# Tuning a nanobody against a Lachnospiraceae leucine-rich repeat protein

The target is a leucine-rich repeat domain-containing protein from Lachnospiraceae.

Target sequence: MSDQLNEIGDRAFFGCGSLDLLIIPDSVTKIGQDAFTGTNKQFIIQCSFGSYAEEYARKNKIKYQLV

Starting nanobody, numbered sequentially along the chain: QVQLVESGGGLVQAGGSLRLSCAASGAVSSLNNITWFRQAPGKEREFVAAVFFRLDVETYLPSVKGRFTISRDNAKNTVYLQMSSLKPEDTAVYYCGGSSARYLVSRRTVLYWGQGTQVTVSS

Predicted structure:
């Protein structure tokens, strides 16, 4: 299993209503169109301060918590 | 196989505290996270808090962050949920779930569920 994730593709978690939490590592620098569209209302991104994932979550109004 | 057993539930007044335990036995090294969920009557089971063992990360449902703390005791293979400032809306059956997932929590990826422990918070 790869432990070096560089991007999250278009619609990667589209419609995943049971997804509660995703830890997005600092290596991810691209998140595709509609990647989290249709996830449940309590879905949380866990990420590092200053990461691409933090900026993405803030801009897209997705709940996030910093490690 | 992994067995998970919750304990520590009970009846408590609003503002009170409880500590839940999730004791794991069996092939516990196969797990990458232990996650607490809860289910109130008539509602779907919802995420509350998770600890990821390899990443050493804890994450909380926003409505419980600052009131609940997840922790672990590796010598006892036990994960705790310390609940403080309890509110009537925290009333639910609390379940722990074990998963081999490295980066996510979903009910669909839980491999092992405990039987649940009832928490009732009176006003």
């Amino acid at each position: 299993m790869s432990d070096q994730l560089n991007e999250i593709g278009d619609r990667a978690f589209f419609g995943c209503g049971s997804l509660d939490l995703l830890i997005i590592p600092d290596s991810v620098t691209k998140i595709g169109q509609d990647a989290f569209t249709g996830t449940n209302k309590q879905f949380i991104i866990q990420c590092s301060f200053g990461s691409y994932a933090e900026e993405y979550a803030r801009k897209n109004k997705i709940k996030y918590q910093l490690v | 196989q992994v067995q998970l057993v919750e304990s520590g539930g009970g009846l408590v007044q609003a503002g009170g505290s409880l500590r839940l335990s999730c004791a794991a036995s069996g092939a516990v090294s196969s797990l990458n996270n232990i996650t607490w969920f809860r289910q109130a009557p008539g509602k779907e089971r919802e995420f509350v808090a998770a600890v990821f063992f390899r990443l050493d990360v804890e994450t909380y449902l926003p409505s419980v962050k600052g009131r609940f703390t997840i922790s672990r005791d590796n010598a006892k293979n036990t994960v705790y949920l310390q609940m403080s400032s309890l509110k009537p809306e925290d009333t639910a059956v609390y379940y722990c779930g074990g998963s081999s997932a490295r980066y996510l929590v979903s009910r669909r990826t839980v491999l092992y569920w405990g039987q649940g422990t009832q928490v009732t918070v009176s006003s």

All structures and binding outcomes here are computed, not measured.

## Step 1: T59M

T59M, in CDR2, ranks worse than the starting design, our first reference. Threonine rests against the target's L21 and Q46 and hydrogen-bonds to Q46. Methionine touches both and reaches target Q65, but gives up the hydrogen bond, which may matter more than the extra reach.

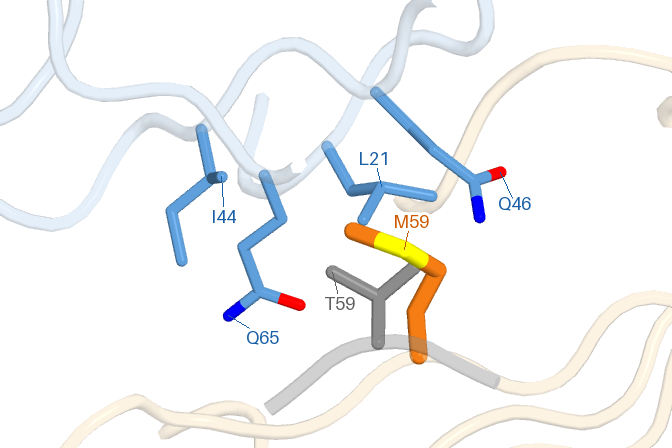
T59M near target L21, I44, Q46 and Q65, with the old side chain gray, the new one orange and target residues blue. Only one of the repeated predictions is pictured each time, with dashes for its possible hydrogen bonds; a bond that most other predictions lack is treated as absent in the text.

## Step 2: R102V

R102V, in CDR3, leaves the prediction about level. Arginine only grazes the target's M1 and I23, and valine makes no lasting contact, so there seems little to lose here. The reference stays.

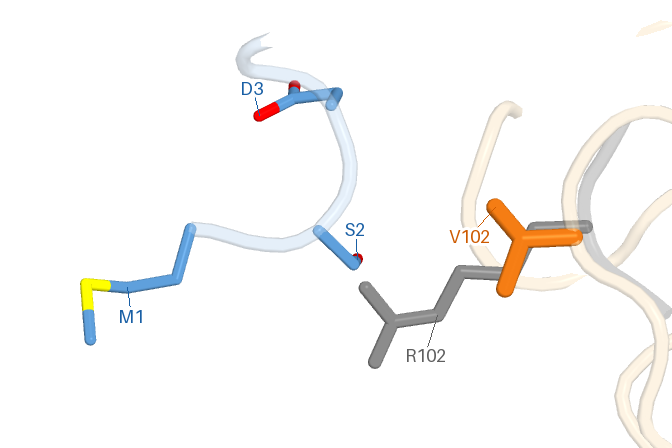
R102V beside target M1, S2 and D3.

## Step 3: V57M and V105I

Together, V57M in CDR2 and V105I in CDR3 come out ahead in the prediction. Methionine keeps contact with target V67 and trades polar Q46 for I23, a natural partner for a greasy side chain. Isoleucine retains valine's backbone hydrogen bonds to target D20 and L21, and packs against L21 but no longer D20. Either swap could be responsible, and both enter the reference.

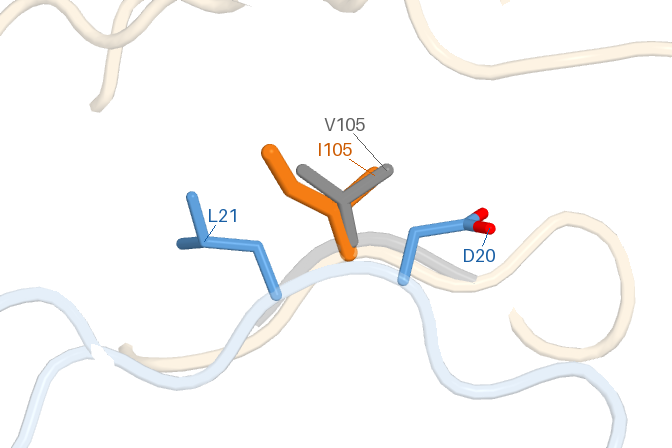
V105I with target D20 and L21.

## Step 4: M57F and S106V

Combining M57F with S106V in CDR3 is expected to hurt. Phenylalanine adds target Q46 to methionine's contacts, while the binder's L55 loses target I23. Valine lies against target S18 and L19 but cannot make serine's hydrogen bonds to S18. Either ring bulk or the missing hydroxyl could be the cost.

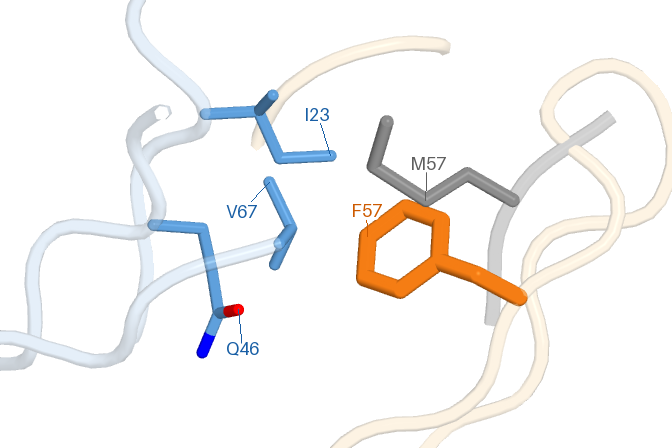
M57F among target I23, Q46 and V67.

## Step 5: I105L

I105L ranks worse. Both side chains touch target L21, and the backbone bonds to D20 and L21 survive, so the contacts offer no explanation. Isoleucine branches next to the backbone, which may better suit this strand-like pairing.

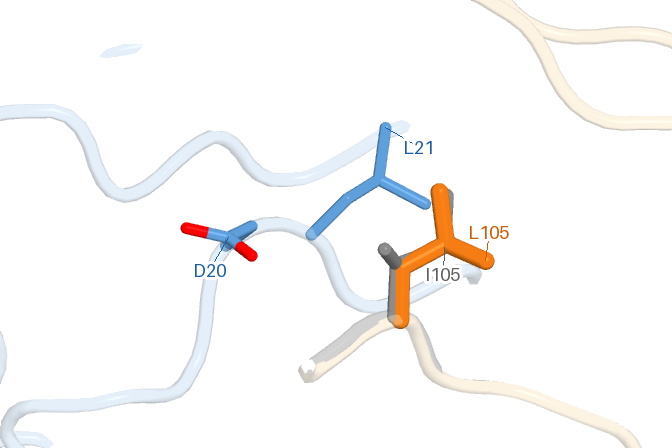
I105L against target D20 and L21.

## Step 6: L55Y

The CDR2 swap L55Y comes out behind in the prediction. Tyrosine meets target I23 as leucine does, but other contacts shuffle: the binder's T59 loses its hydrogen bond to target Q46, and framework F47 leaves target L21. The larger ring may be nudging the binder out of position.

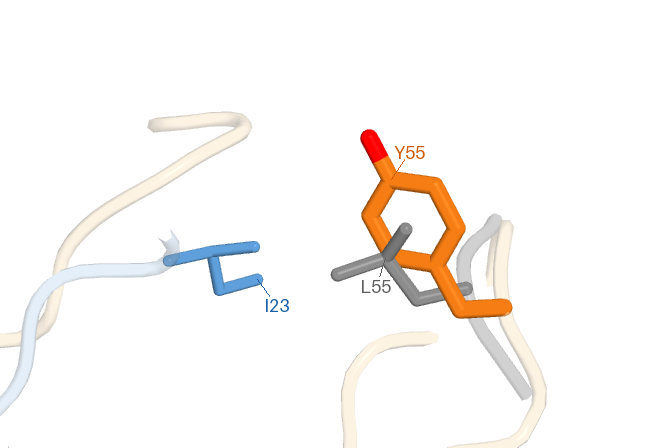
L55Y beside target I23, with the old binder laid onto the new pose.

## Step 7: Y103W and I105Q

Y103W with I105Q, both in CDR3, is predicted to be severely damaging. In the reference, these positions pair their backbones with the target strand running from D20 to I23. The variant has no reliable docked arrangement, so it is unclear whether the larger ring or the polar glutamine is at fault.

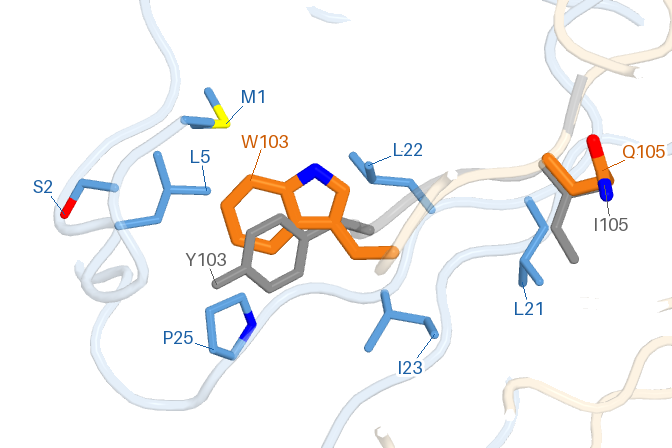
Y103W and I105Q with target M1, S2, L5, L21, L22, I23 and P25.

## Step 8: I105T and S106D

The pair I105T and S106D ranks far worse. Threonine keeps the backbone bonds but loses isoleucine's packing against target L21. Aspartate still hydrogen-bonds to target S18, though no longer to its backbone, and brings a negative charge near target D20. Both changes are plausible liabilities.

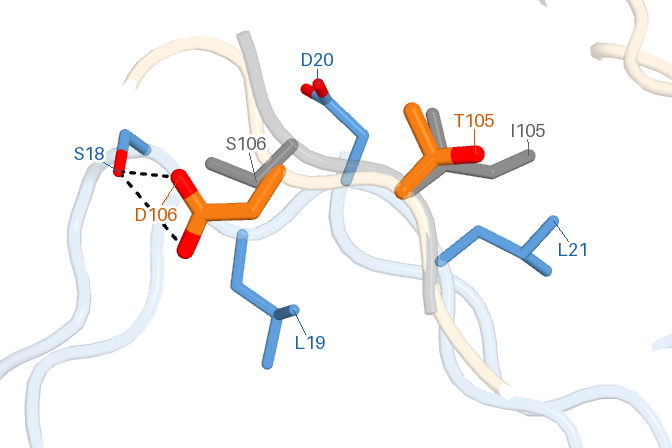
I105T and S106D along target S18, L19, D20 and L21.

## Step 9: T59Y

T59Y is expected to hurt badly. In the current reference, threonine hydrogen-bonds to target Q46 and Q65. Tyrosine replaces those bonds with packing on Q46 and I23. The binder's L55 and M57 lose I23, and its Y60 loses a backbone bond to Q65, suggesting that the ring crowds out its neighbors.

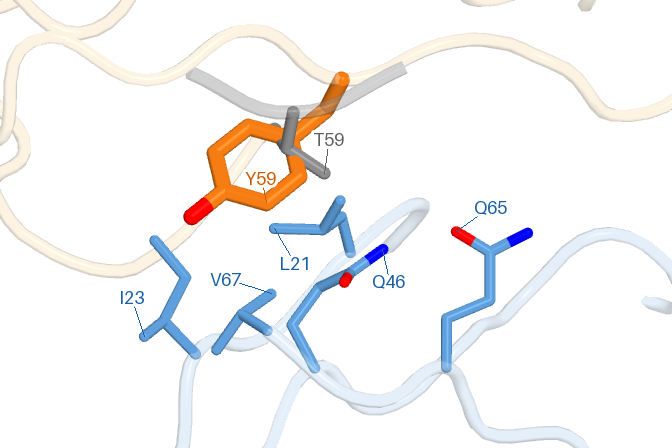
T59Y amid target L21, I23, Q46, Q65 and V67.

## Step 10: Y103E and R107V

Y103E plus R107V, both in CDR3, ranks worse. Glutamate preserves the backbone bond to target I23 but puts a charge beside a hydrophobic stretch. Valine only brushes target S18 and D20, whereas arginine rests on S18. The two effects cannot be separated.

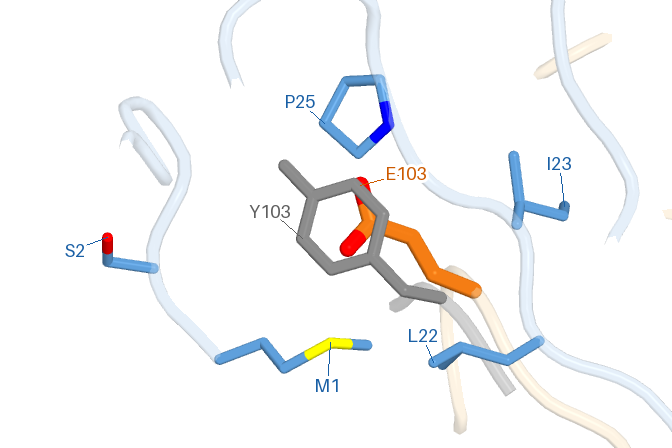
Y103E near target M1, S2, L22, I23 and P25.

## Step 11: L104Q and R107K

The CDR3 swaps L104Q and R107K are predicted to be advantageous together. Glutamine lies against target L19 as leucine does, and lysine keeps arginine's charge and its contact with target S18. The binder's Y103 also gains contact with target L5, so the loop may settle better, though the contacts reveal little else. Both swaps join the reference.

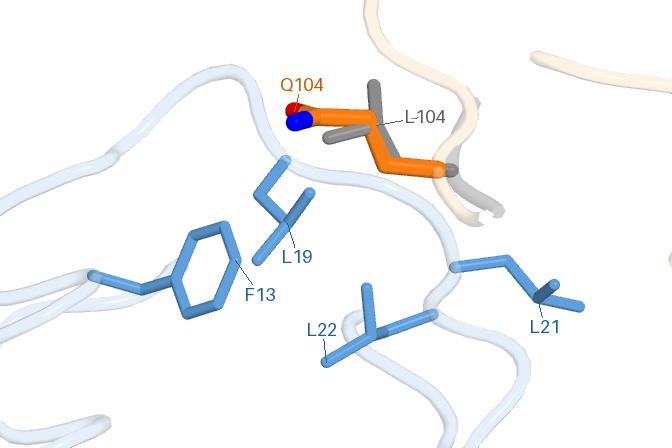
L104Q near target F13, L19, L21 and L22.

## Step 12: L55Y and Y103W

L55Y with Y103W falls far behind in the prediction. Tryptophan keeps the backbone bond to target I23 and the contact with P25, but packs on I23 in place of L5. Y55 still touches I23, while the binder's T59 and Y60 lose their bonds to target Q46 and Q65, respectively. Since L55Y alone ranks worse in step 6, tryptophan cannot be assigned all the blame.

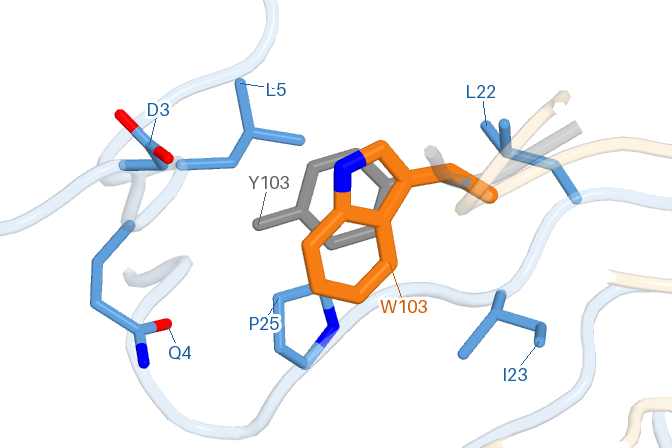
Y103W with target D3, Q4, L5, L22, I23 and P25.

## Step 13: T59V and S106Y

Pairing T59V with S106Y ranks much worse. Valine has threonine's shape without its hydroxyl, and the hydrogen bonds to target Q46 and Q65 disappear. Tyrosine spreads over target C16, S18 and L19 but drops serine's bonds to S18. A new salt bridge from the binder's K107 to target D20 does not appear to compensate.

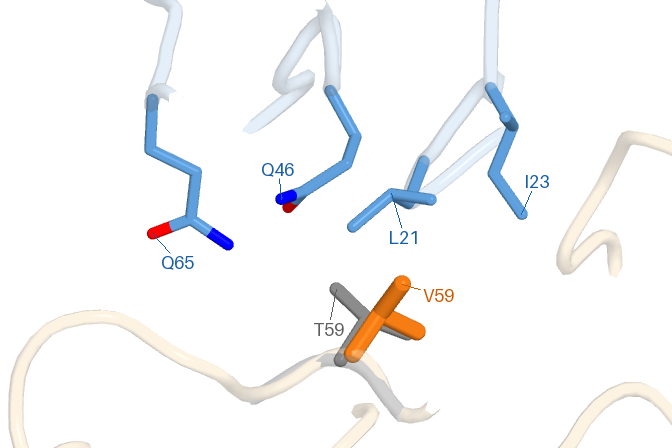
T59V with target L21, I23, Q46 and Q65.

## Step 14: R108D

R108D, in CDR3, is expected to help. Arginine simply leans on target S18, whereas aspartate hydrogen-bonds to it. A short carboxylate is a good acceptor for a serine hydroxyl, which probably explains the gain. The reference now includes D108.

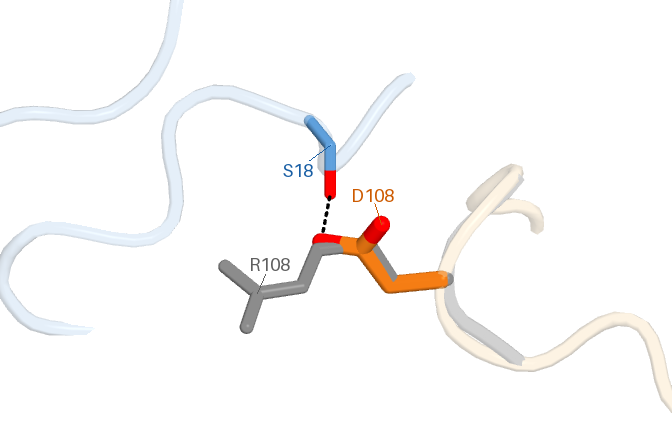
R108D next to target S18.

## Step 15: I105T

On its own, I105T is predicted to be highly damaging. Isoleucine packs against target L21 and pairs its backbone with D20 and L21, while the threonine variant finds no dependable pose. Threonine also branches next to the backbone, so that shape is apparently insufficient without a hydrophobic side chain.

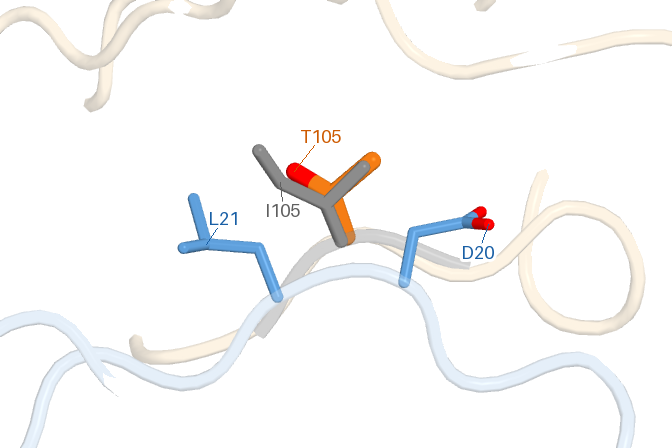
I105T at target D20 and L21.

## Step 16: Q104F

Q104F comes out behind in the prediction. Phenylalanine keeps glutamine's contact with target L19 and adds L22, but the binder's K107 slips off target S18. The ring may disturb the loop enough to outweigh its added hydrophobic contact.

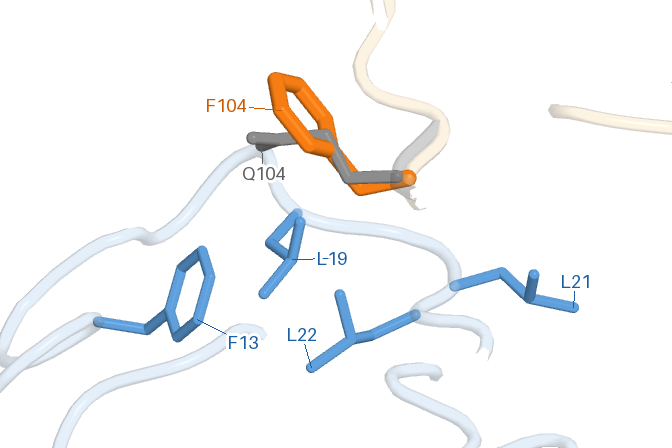
Q104F near target F13, L19, L21 and L22.

## Step 17: T59E and I105R

T59E together with I105R ranks far worse. The original residues both touch target L21, and threonine also bonds to Q46 and Q65. No trustworthy complex emerges for the variant, but placing long, charged side chains around a leucine is a likely problem.

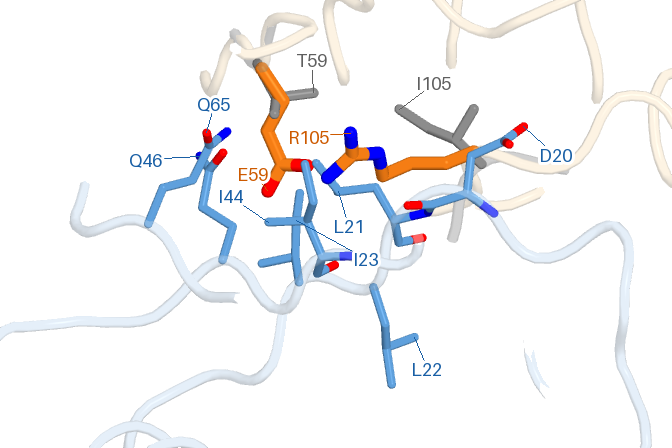
I105R and T59E with target D20, L21, L22, I23, I44, Q46 and Q65, the variant laid onto the earlier design's pose.

## Step 18: T59I and S106R

T59I and S106R are expected to hurt greatly as a pair. Isoleucine packs on target L21, I23 and Q46, and arginine on target S18 and L19, but the hydrogen bonds of both original residues vanish. The binder's E58 also loses its backbone bond to Q46. As in step 13, K107 gains a salt bridge to target D20, seemingly too little in return.

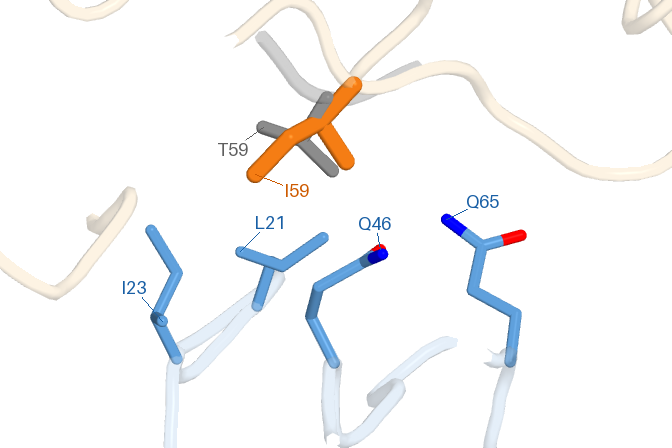
T59I with target L21, I23, Q46 and Q65.

## What this target wants

The best design is the reference from step 14, carrying V57M, L104Q, V105I, R107K and R108D. It ranks far better than the start, and its interface is predicted with confidence.

Final sequence: QVQLVESGGGLVQAGGSLRLSCAASGAVSSLNNITWFRQAPGKEREFVAAVFFRLDMETYLPSVKGRFTISRDNAKNTVYLQMSSLKPEDTAVYYCGGSSARYQISKDTVLYWGQGTQVTVSS

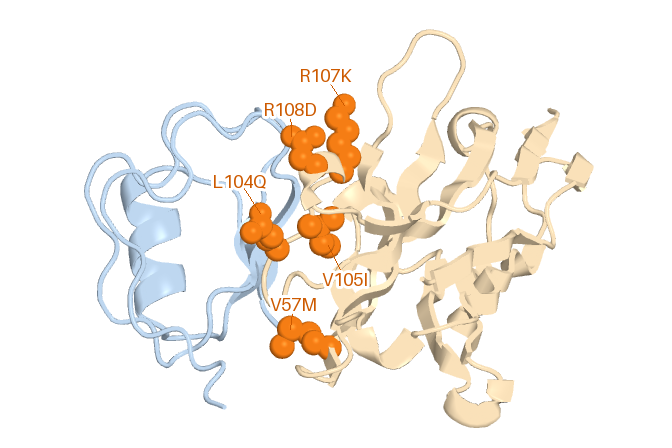
The final complex, with the target pale blue, the binder pale orange and side chains that differ from the start as orange spheres.

The predictions favor a CDR3 that pairs its backbone with the target's D20, L21 and I23 through binder positions 103 and 105. Position 105 does best with isoleucine against target L21, with leucine behind and threonine far behind. Tyrosine remains the choice at 103, touching target L5 and P25, although its replacements appear only in paired swaps.

Around that pairing, the predictions favor small hydrogen-bonding side chains: binder T59 for target Q46 and Q65, and binder S106 and D108 for target S18. Every variant replacing T59 or S106 ranks lower, though S106 is never changed alone. Binder Q104 and K107 are favored as a pair, while position 102 tolerates valine.

The hydrophobic patch of target L21, I23 and V67 is covered by the binder's existing F47 and F52 and the moderately sized L55 and M57. The predictions argue against new aromatic rings at binder positions 55, 59 and 104, polar side chains at 105, and trading hydrogen bonds for extra packing.